Scientist: What surface does this nanobody cover on its target, a DUF3224 domain-containing protein from Maritalea?

Colleague: Several strands and their adjoining loops, where hydrophobic side chains lie among many acidic ones. Structures and outcomes alike are computed, with every effect judged by a predicted score and none measured in a lab.

Scientist: The target sequence is MRILAGEFTIAKWEEKSFLEVSDPAKANEADIVYNVSGDLKGQLSGKYLLIYQNEQTASYCGALQFTGTIGALEGTFFLQEIGTFANDIARTAWTIIKGSGQGDFAKIVGAGSYAATDGTVNFSLEVEGI

The starting nanobody is QVQLQESGGGLVQAGGSLRLSCAASGRTFDYNGMGWFRQAPGKEREFVAAVYKRSGKTYNADSVKGRFTISRDNAKNTVSLQMNSLKPEDTAVYYCAAISGLFMTEDYANYWGQGTQVTVSS

Modelled complex:
């Protein structure tokens, strides 16, 4: 078991509605890309579905592909993301999707999290199978 | 899908005031708020102020706090930036943006106006 620490910044965030719902709620999807550094180096790319209960709170889920390196290892794997936005903080849990890895990450499994405000986001990821 | 048109820029003496306006049209229900950003020659674009579309909660950069006030008119789909006590360092192109994401910051701004010049002379 390895505990990885990293950080990401937003390279792309494109959000639009996917259902028309009554105020104050919104139902949006987002296309995202993050630049990742630290123990992981590369990009996360993927999609979110976000349900805003109002302008200041949301619940969201997503799927993200990591492409890049962990030390000398390289390849790709996917994460599931589930989180909430409230009190100006986005709190997210990540799960590595077992069986989604390629290259040096073929057997990777694990879980992680972050708590984000604006700017650079620090995350942790606890992994096995690498 | 969202079109933004700024107005109200110009030349003003230090200590003076200007009011910028931004009209939004098109598919406006996709964004959460609107904001103002500015870029001085040779500098990176920086945040000035933003307002949530429905609640009206506002955010201001520290450099303009107490001098600039952002406000909105939902009936006209406009936001305004009242700029008081202007200084030469406020000289910049001011951009209106529609912000779609969780935070009222540039990273979540999907739609931008063309910009309006503000010049503050000493």
């Amino acid at each position: 078991m390895r505990i990885l620490a990293g950080e990401f910044t937003i390279a792309k965030w494109e959000e639009k509605s996917f259902l028309e719902v009554s105020d104050p709620a919104k139902a949006n999807e987002a296309d995202i890309v993050y630049n990742v550094s630290g123990d992981l180096k590369g990009q996360l790319s993927g999609k979110y579905l976000l349900i805003y209960q109002n302008e200041q709170t949301a619940s969201y889920c997503g799927a993200l592909q990591f492409t890049g390196t962990i030390g000398a290892l390289e390849g790709t794997f996917f994460l599931q993301e589930i989180g909430t936005f409230a009190n100006d903080i986005a709190r997210t849990a990540w799960t590595i999707i077992k069986g989604s890895g390629q290259g040096d990450f073929a057997k990777i499994v694990g879980a992680g999290s972050y708590a984000a405000t604006d700017g650079t986001v620090n995350f942790s990821l606890e992994v096995e199978g690498i | 899908q969202v079109q933004l048109q700024e107005s109200g820029g110009g030349l003003v003496q230090a200590g003076g005031s200007l009011r910028l306006s931004c009209a939004a049209s098109g598919r406006t229900f996709d964004y959460n708020g609107m904001g103002w950003f500015r870029q001085a020659p040779g500098k990176e674009r920086e945040f000035v102020a933003a307002v949530y579309k429905r609640s009206g909660k506002t955010y201001n950069a520290d450099s303009v706090k107490g001098r600039f006030t952002i406000s909105r008119d939902n009936a006209k789909n406009t936001v305004s930036l009242q700029m008081n006590s202007l200084k030469p360092e406020d000289t910049a192109v001011y951009y209106c943006a529609a912000i779609s994401g969780l935070f009222m910051t540039e990273d979540y701004a999907n739609y931008w106006g063309q910009g309006t010049q503000v010049t503050v002379s000493s």

Numbering is sequential along each chain, not by an antibody scheme. Edited residues are always the binder's, and the residues they touch are the target's.

First comes Tyr59Lys + Asp107Phe + Asn110His. Tyr59 in CDR2 grazes Asp88; in CDR3, Asp107 rests on Ile10 and Asn110 hydrogen-bonds to the Trp13 backbone. What happens?

Colleague: The mutant ranks worse, with no reliable pose. Losing the asparagine's bond might matter, but the edits cannot be separated.

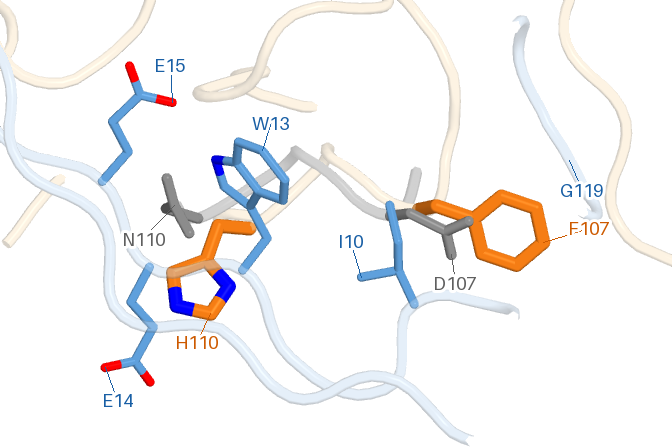
Asn110His and Asp107Phe near Ile10, Trp13 and Glu15, with old side chains gray, new ones orange and target residues blue. Each close-up shows one of several predicted models, with close polar atoms joined by dashes; the text counts only contacts that most of the models share.

Scientist: Asn32Arg + Ser55Thr + Ser100Gln? Asn32 in CDR1 hydrogen-bonds to Lys26, Ser55 in CDR2 to Glu55, and Ser100 in CDR3 skims Glu15 and target Tyr52.

Colleague: It ranks about level, so the start stays. Arg32 trades Lys26 for target Tyr52 and the Glu55 backbone, Thr55 keeps serine's bonds, and Gln100 bonds to the Glu15 backbone. Binder Asp30 gains a salt bridge to Lys26, while binder Phe29 leaves Ser17. Gains and losses may cancel.

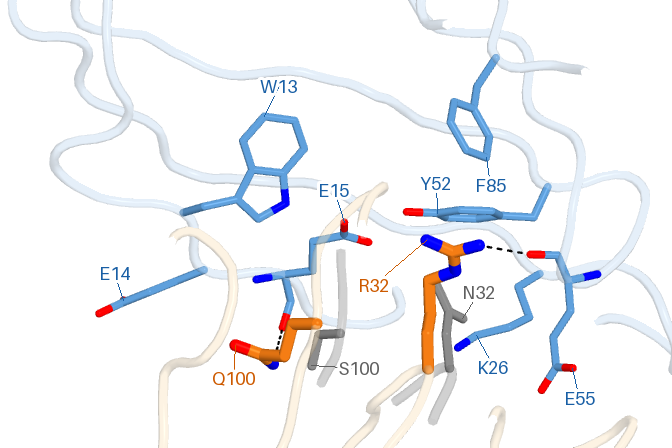
Asn32Arg and Ser100Gln with the target's Glu15, Lys26, Tyr52 and Glu55.

Scientist: What about Leu102Phe + Phe103Tyr + Tyr108Asp, all in CDR3? Leu102 lies against Leu50, target Tyr52 and Phe85; Phe103 against Phe85 and Thr117; Tyr108 against Ile10 and Trp13.

Colleague: The calculation strongly disfavors it, and the placement is uncertain. A charge where a ring covered hydrophobic residues is one plausible cost.

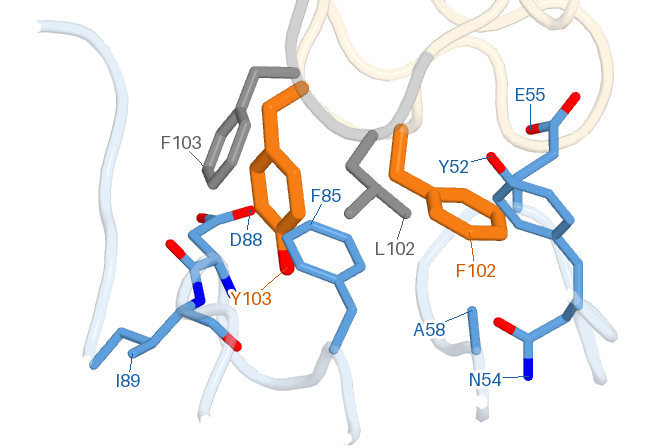
Leu102Phe and Phe103Tyr, laid onto the earlier pose, near target Tyr52, Phe85 and Asp88.

Scientist: And Asp30Glu + Ser100Ala + Asp107Glu? Asp30 in CDR1 brushes Ser17 and Lys26, Ser100 brushes Glu15 and target Tyr52, and Asp107 meets Ile10.

Colleague: Mild as they look, these edits are predicted to impair binding. No dependable pose emerges to explain why.

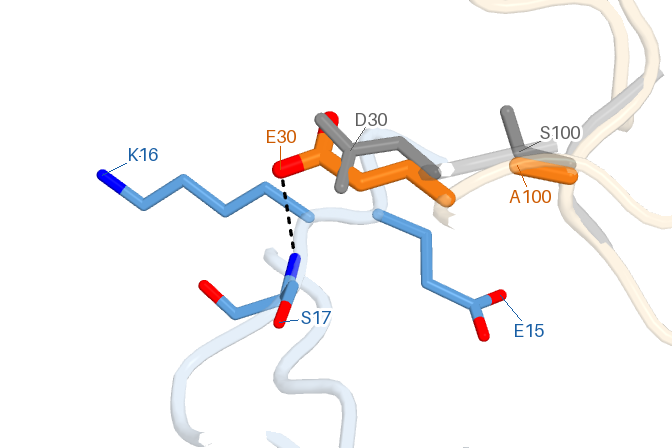
Asp30Glu and Ser100Ala beside Glu15, Lys16 and Ser17.

Scientist: Next is Gly101Pro + Phe103Pro + Asp107Glu + Tyr108Ile. Gly101 sits lightly by Trp13, Glu15 and target Tyr52; the others cover Phe85, Thr117, Ile10 and Trp13.

Colleague: That is far inferior by the score, with no trustworthy pose. Two rings disappear, and the prolines may distort CDR3.

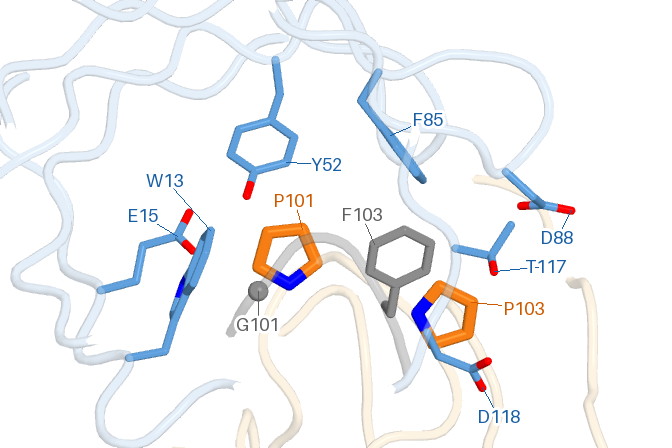
Phe103Pro and Gly101Pro, laid onto the earlier pose, near Trp13, Glu15 and Phe85.

Scientist: How does Tyr52Phe + Lys53Arg + Ser55Arg + Phe103Leu fare? The first three positions, in CDR2, all contact Glu55, and Phe103 leans on Phe85 and Thr117.

Colleague: It ranks much worse, and its pose is unresolved. Adding positive charge near an acid is evidently no guarantee, though losing the ring at 103 could be responsible.

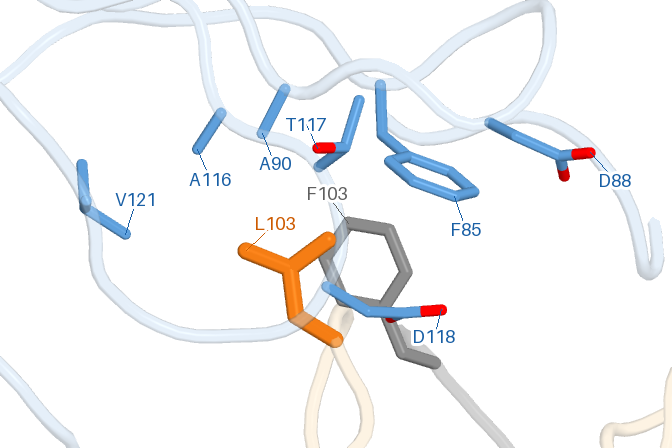
Phe103Leu among Phe85, Ala116 and Thr117.

Scientist: Then Gly101Tyr + Asp107Trp + Asn110Lys? Gly101 is just within reach of Trp13, Glu15 and target Tyr52, Asp107 touches Ile10, and Asn110 bonds to the Trp13 backbone.

Colleague: It is heavily disfavored by the calculation. Without a credible pose, crowding by the two large rings is only a guess.

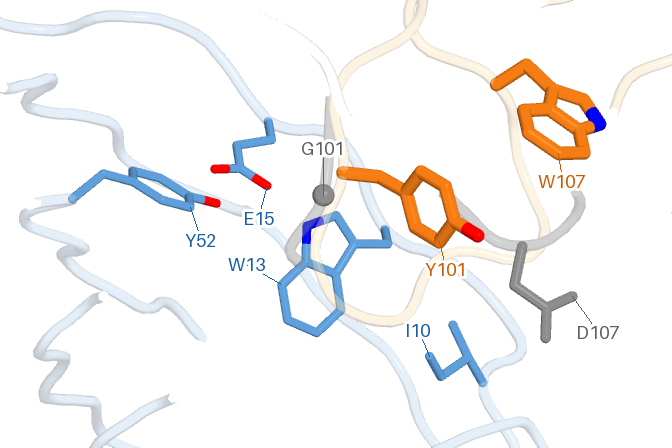
Gly101Tyr and Asp107Trp near Ile10, Trp13 and Glu15.

Scientist: What of Phe29Ser + Arg54His + Leu102Phe? Phe29 in CDR1 lies on Ser17 and Glu20. Arg54 in CDR2 contacts Glu55 and forms a salt bridge with Asp23. Leu102 meets Leu50, target Tyr52 and Phe85.

Colleague: This is predicted to improve binding greatly, and all three edits enter the running best. Ser29 hydrogen-bonds to Ser17 and, through its backbone, to Lys26 and Asn28. His54 hydrogen-bonds to Asp23 and adds Pro24. Phe102 extends to Tyr60 and Ala90, while binder Gly101 gains a backbone bond to Glu15. The ring probably fills that hydrophobic patch more fully, but it also appeared in a much worse mutant, so credit belongs to the combination.

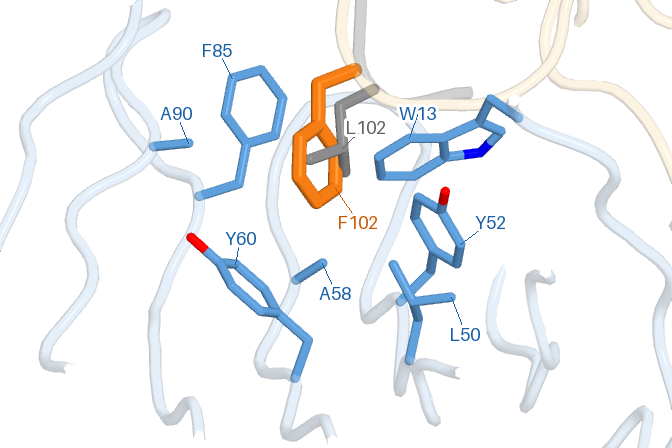
Leu102Phe among the target's Leu50, Tyr52, Tyr60, Phe85 and Ala90.

Scientist: From there, His54Arg + Phe102Ile + Asp107Phe + Asn110Lys? His54 touches Asp23, Pro24 and Glu55, Phe102 occupies that patch, Asp107 meets Ile10, and Asn110 now bonds to the Trp13 and Glu15 backbones.

Colleague: The mutant ranks far worse and has no convincing pose. Isoleucine may cover less of the patch, and lysine may miss the backbone bonds.

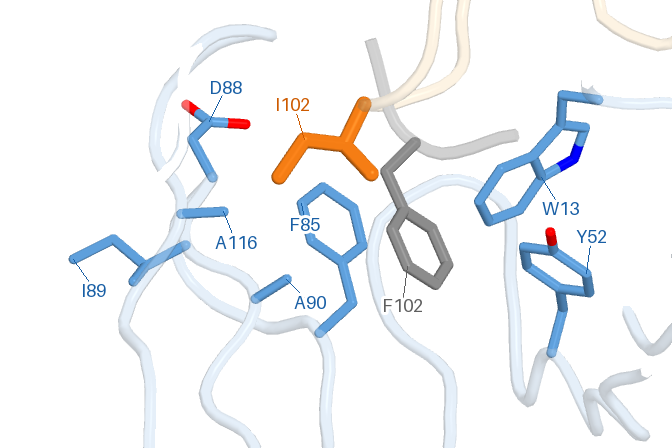
Phe102Ile near the target's Trp13, Tyr52 and Phe85.

Scientist: Consider Asn32Asp + Ser55Arg + Tyr108Phe. Asn32 bonds to Lys26 and touches Glu55, Ser55 makes a backbone bond to Glu55, and Tyr108 covers Ile10 and Trp13.

Colleague: By the score, it is much inferior. Asp32 forms a salt bridge with Lys26 but sits close to Glu15, and binder Ser29 loses its backbone bonds. Arg55 keeps its bond and reaches Gln56; Phe108 keeps both partners. Repulsion from Glu15 may outweigh the bridge.

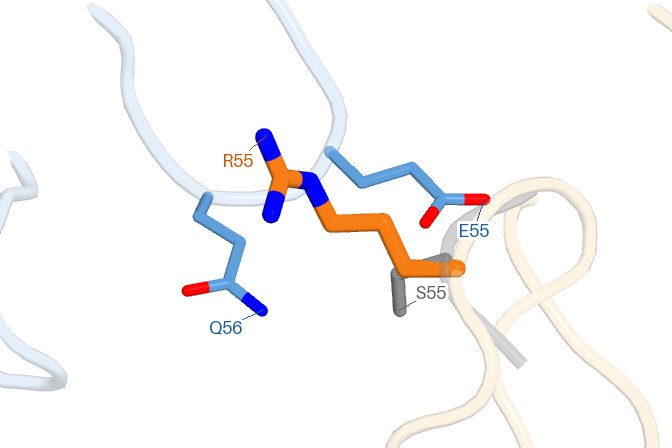
Ser55Arg beside Glu55 and Gln56.

Scientist: And Asp30Asn + Phe103Tyr + Tyr108His? Asp30 touches Lys16 and bonds to the Ser17 backbone. Phe103 spans Phe85, Asp88, Thr117 and Asp118, and Tyr108 spans Ile10 and Trp13.

Colleague: A large impairment of binding is predicted. Yet Asn30 adds a bond to Ser17, and Tyr103 bonds to the Asp88 and Ala116 backbones. His108 loses Ile10, and binder Ser29 and Gly101 each drop a backbone bond. Those losses may count for more than the new bonds.

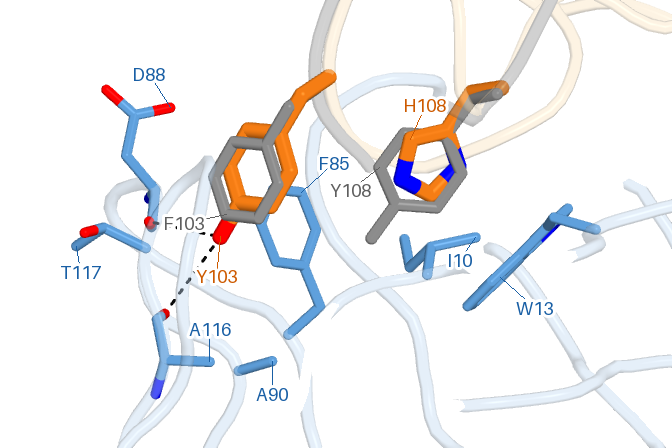
Phe103Tyr and Tyr108His with Ile10, Trp13, Asp88 and Ala116.

Scientist: What about Tyr52Arg + Phe103Ile + Asn110Ser? Binder Tyr52 rests on Glu55 and Gln56, Phe103 lies between Phe85 and the Thr117 loop, and Asn110 holds the Trp13 and Glu15 backbones.

Colleague: It ranks far below the running best. Arg52 gains a bond to the Glu55 backbone and a salt bridge with Asp88, but Ile103 retains only Thr117 and Ser110 loses its bonds. The shorter CDR3 side chains probably cannot reach.

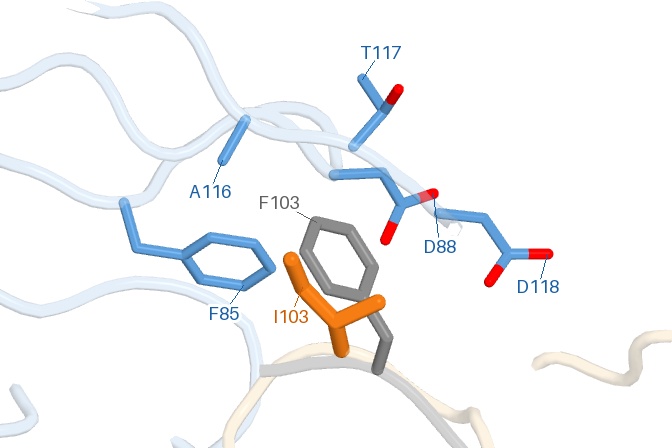
Phe103Ile near Phe85, Asp88 and Thr117.

Scientist: Now Phe102Tyr + Phe103Arg + Tyr108Val. These rings cover, respectively, the Leu50 patch, the stretch from Phe85 to Asp118, and Ile10 with Trp13.

Colleague: The calculation disfavors it. Tyr102 keeps its partners and adds Trp13, but Arg103 loses Asp88 and Asp118 despite its charge, and Val108 loses Ile10. Thinner packing is a likely cause, along with lost CDR1 contacts.

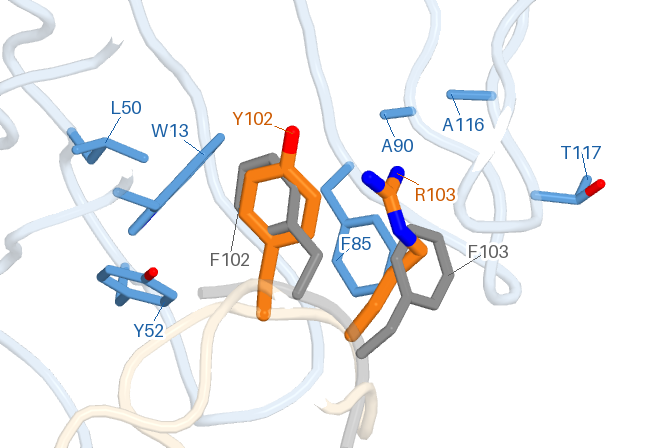
Phe102Tyr and Phe103Arg near the target's Trp13, Tyr52, Phe85 and Thr117.

Scientist: How about Tyr52Arg + His54Tyr + Ser100Tyr + Asp107Ala? Binder Tyr52 contacts Glu55 and Gln56; His54 contacts Asp23, Pro24 and Glu55; Ser100 touches Glu15; Asp107 touches Ile10.

Colleague: It is superior by the score, and all four edits carry forward into the running best. Arg52 adds a bond to the Glu55 backbone, while the others keep their partners. Binder Ser29 gives up its bonds as Asp30 takes over Asn28, and binder Asn32 bonds to target Tyr52. Larger rings and one less acid facing an acidic target may help, but no edit is isolated.

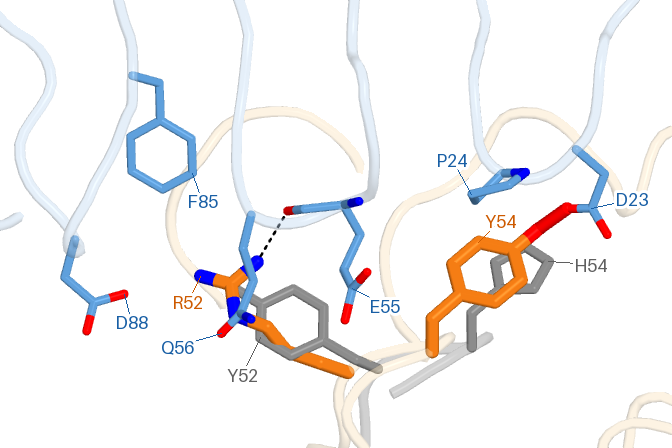
His54Tyr and Tyr52Arg with Asp23, Pro24, Glu55 and Gln56.

Scientist: Then Tyr54Ser + Tyr100Ser + Ala107Glu? Tyr54 bonds to Asp23 and lies on Pro24 and Glu55, Tyr100 lies on Glu15, and Ala107 on Ile10.

Colleague: This ranks much worse. Ser54 has only a bond to Glu55, although Ser100 and Glu107 keep their partners. Binder Ser29 regains its bonds as Asp30 loses Asn28. Serine seems too short to reach Asp23 and Pro24.

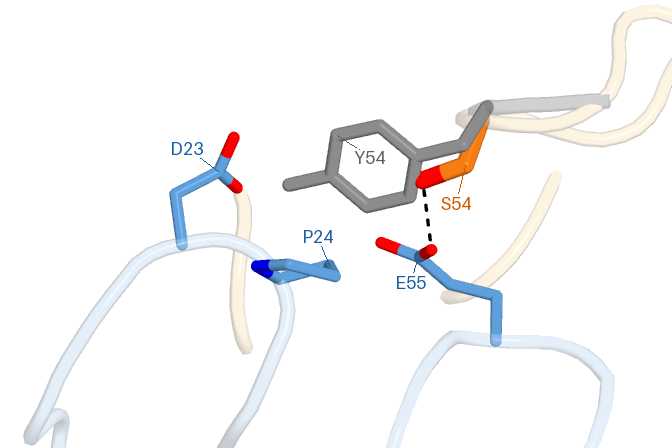
Tyr54Ser near Asp23, Pro24 and Glu55.

Scientist: And Asn32Lys + Phe102Met + Asn110Trp? Asn32 bonds to Lys26 and target Tyr52, Phe102 fills its patch, now including Trp13, and Asn110 bonds to the Trp13 and Glu15 backbones.

Colleague: The calculation is strongly against it and yields no reliable pose. Lys32 could repel Lys26, and methionine lacks a flat face for the aromatic patch.

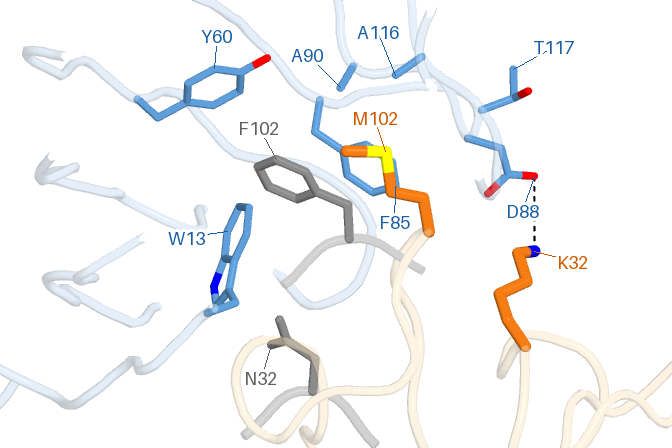
Phe102Met and Asn32Lys, with Trp13, Tyr60 and Phe85 among the target residues drawn.

Scientist: What about Tyr54Ser + Tyr100Ser + Ala107Asp? The old residues again touch Asp23, Pro24 and Glu55 from position 54, Glu15 from 100, and Ile10 from 107.

Colleague: It is predicted to impair binding severely. Ser54 again holds only Glu55, while Ser100 and Asp107 keep their partners. Either acid at 107 gives a large drop alongside these serines, so its length seems secondary.

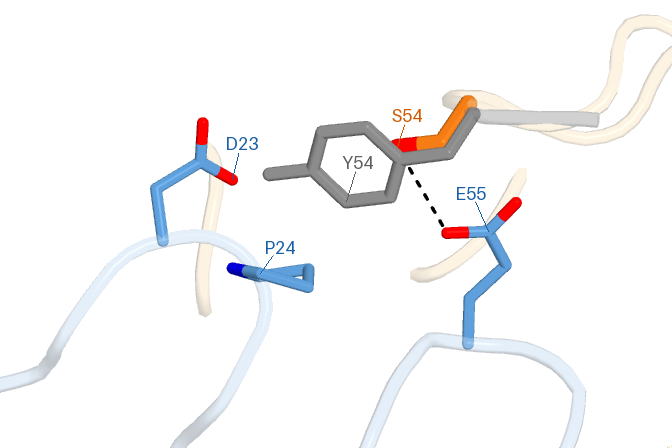
Tyr54Ser alongside Asp23, Pro24 and Glu55.

Scientist: And Tyr100Gly + Phe103Tyr + Ala107Asp? Tyr100 covers Glu15, Phe103 touches Phe85, Asp88 and Ala116 through Asp118, and Ala107 meets Ile10.

Colleague: It proves far inferior by the score. Gly100 scarcely reaches Glu15, Tyr103 again bonds to the Asp88 and Ala116 backbones, and Asp107 stays on Ile10. Tyr54 is intact here, so lost packing at 100, the hydroxyl at 103 or the restored acid may be costly.

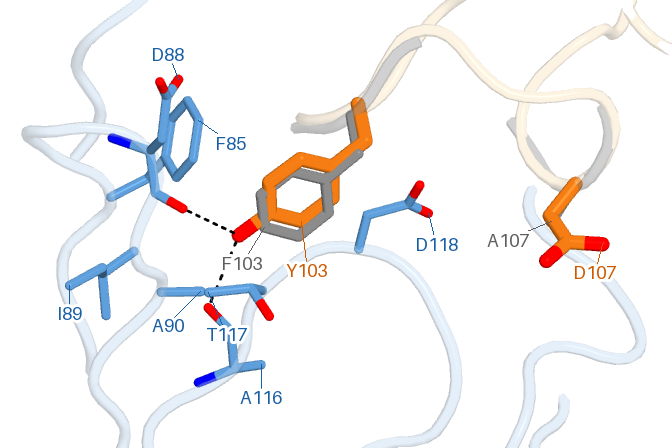
Phe103Tyr and Ala107Asp, with Phe85, Asp88 and Ala116 among the target residues drawn.

Scientist: Which design is best overall?

Colleague: The one carrying Phe29Ser + Tyr52Arg + Arg54Tyr + Ser100Tyr + Leu102Phe + Asp107Ala. It ranks far better than the start, with a confidently predicted interface.

Its sequence is QVQLQESGGGLVQAGGSLRLSCAASGRTSDYNGMGWFRQAPGKEREFVAAVRKYSGKTYNADSVKGRFTISRDNAKNTVSLQMNSLKPEDTAVYYCAAIYGFFMTEAYANYWGQGTQVTVSS

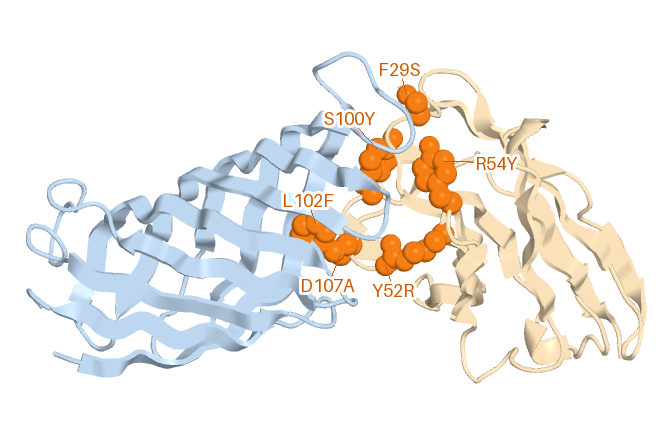
The final complex, with the target pale blue, the binder pale orange and side chains that differ from the start as orange spheres.

Scientist: So what does this target want from a binder?

Colleague: The predictions favor an aromatic CDR3: Phe102 in the patch around Leu50, Tyr60 and Phe85, Phe103 between Phe85 and Thr117, and Tyr108 over Ile10 and Trp13. Around those they favor Tyr100 on Glu15, a small neutral residue at 107, and Gly101 and Asn110 for bonds to the strand bearing Trp13 and Glu15.

In CDR2, they favor a ring at 54 that can bond to Asp23 and cover Pro24, with Arg52 and Ser55 holding Glu55, and Lys57 paired with Asp88. In CDR1, they favor a small residue at 29, Asp30 by Lys16 and Ser17, and neutral Asn32 by Lys26.

Avoid shrinking the rings, placing an acid at 32 near Glu15, or trading packing for an extra hydrogen bond or salt bridge. Every mutant altering Phe103, Tyr108 or Asn110 ranks worse, but edits always come in groups, so these preferences remain inferences.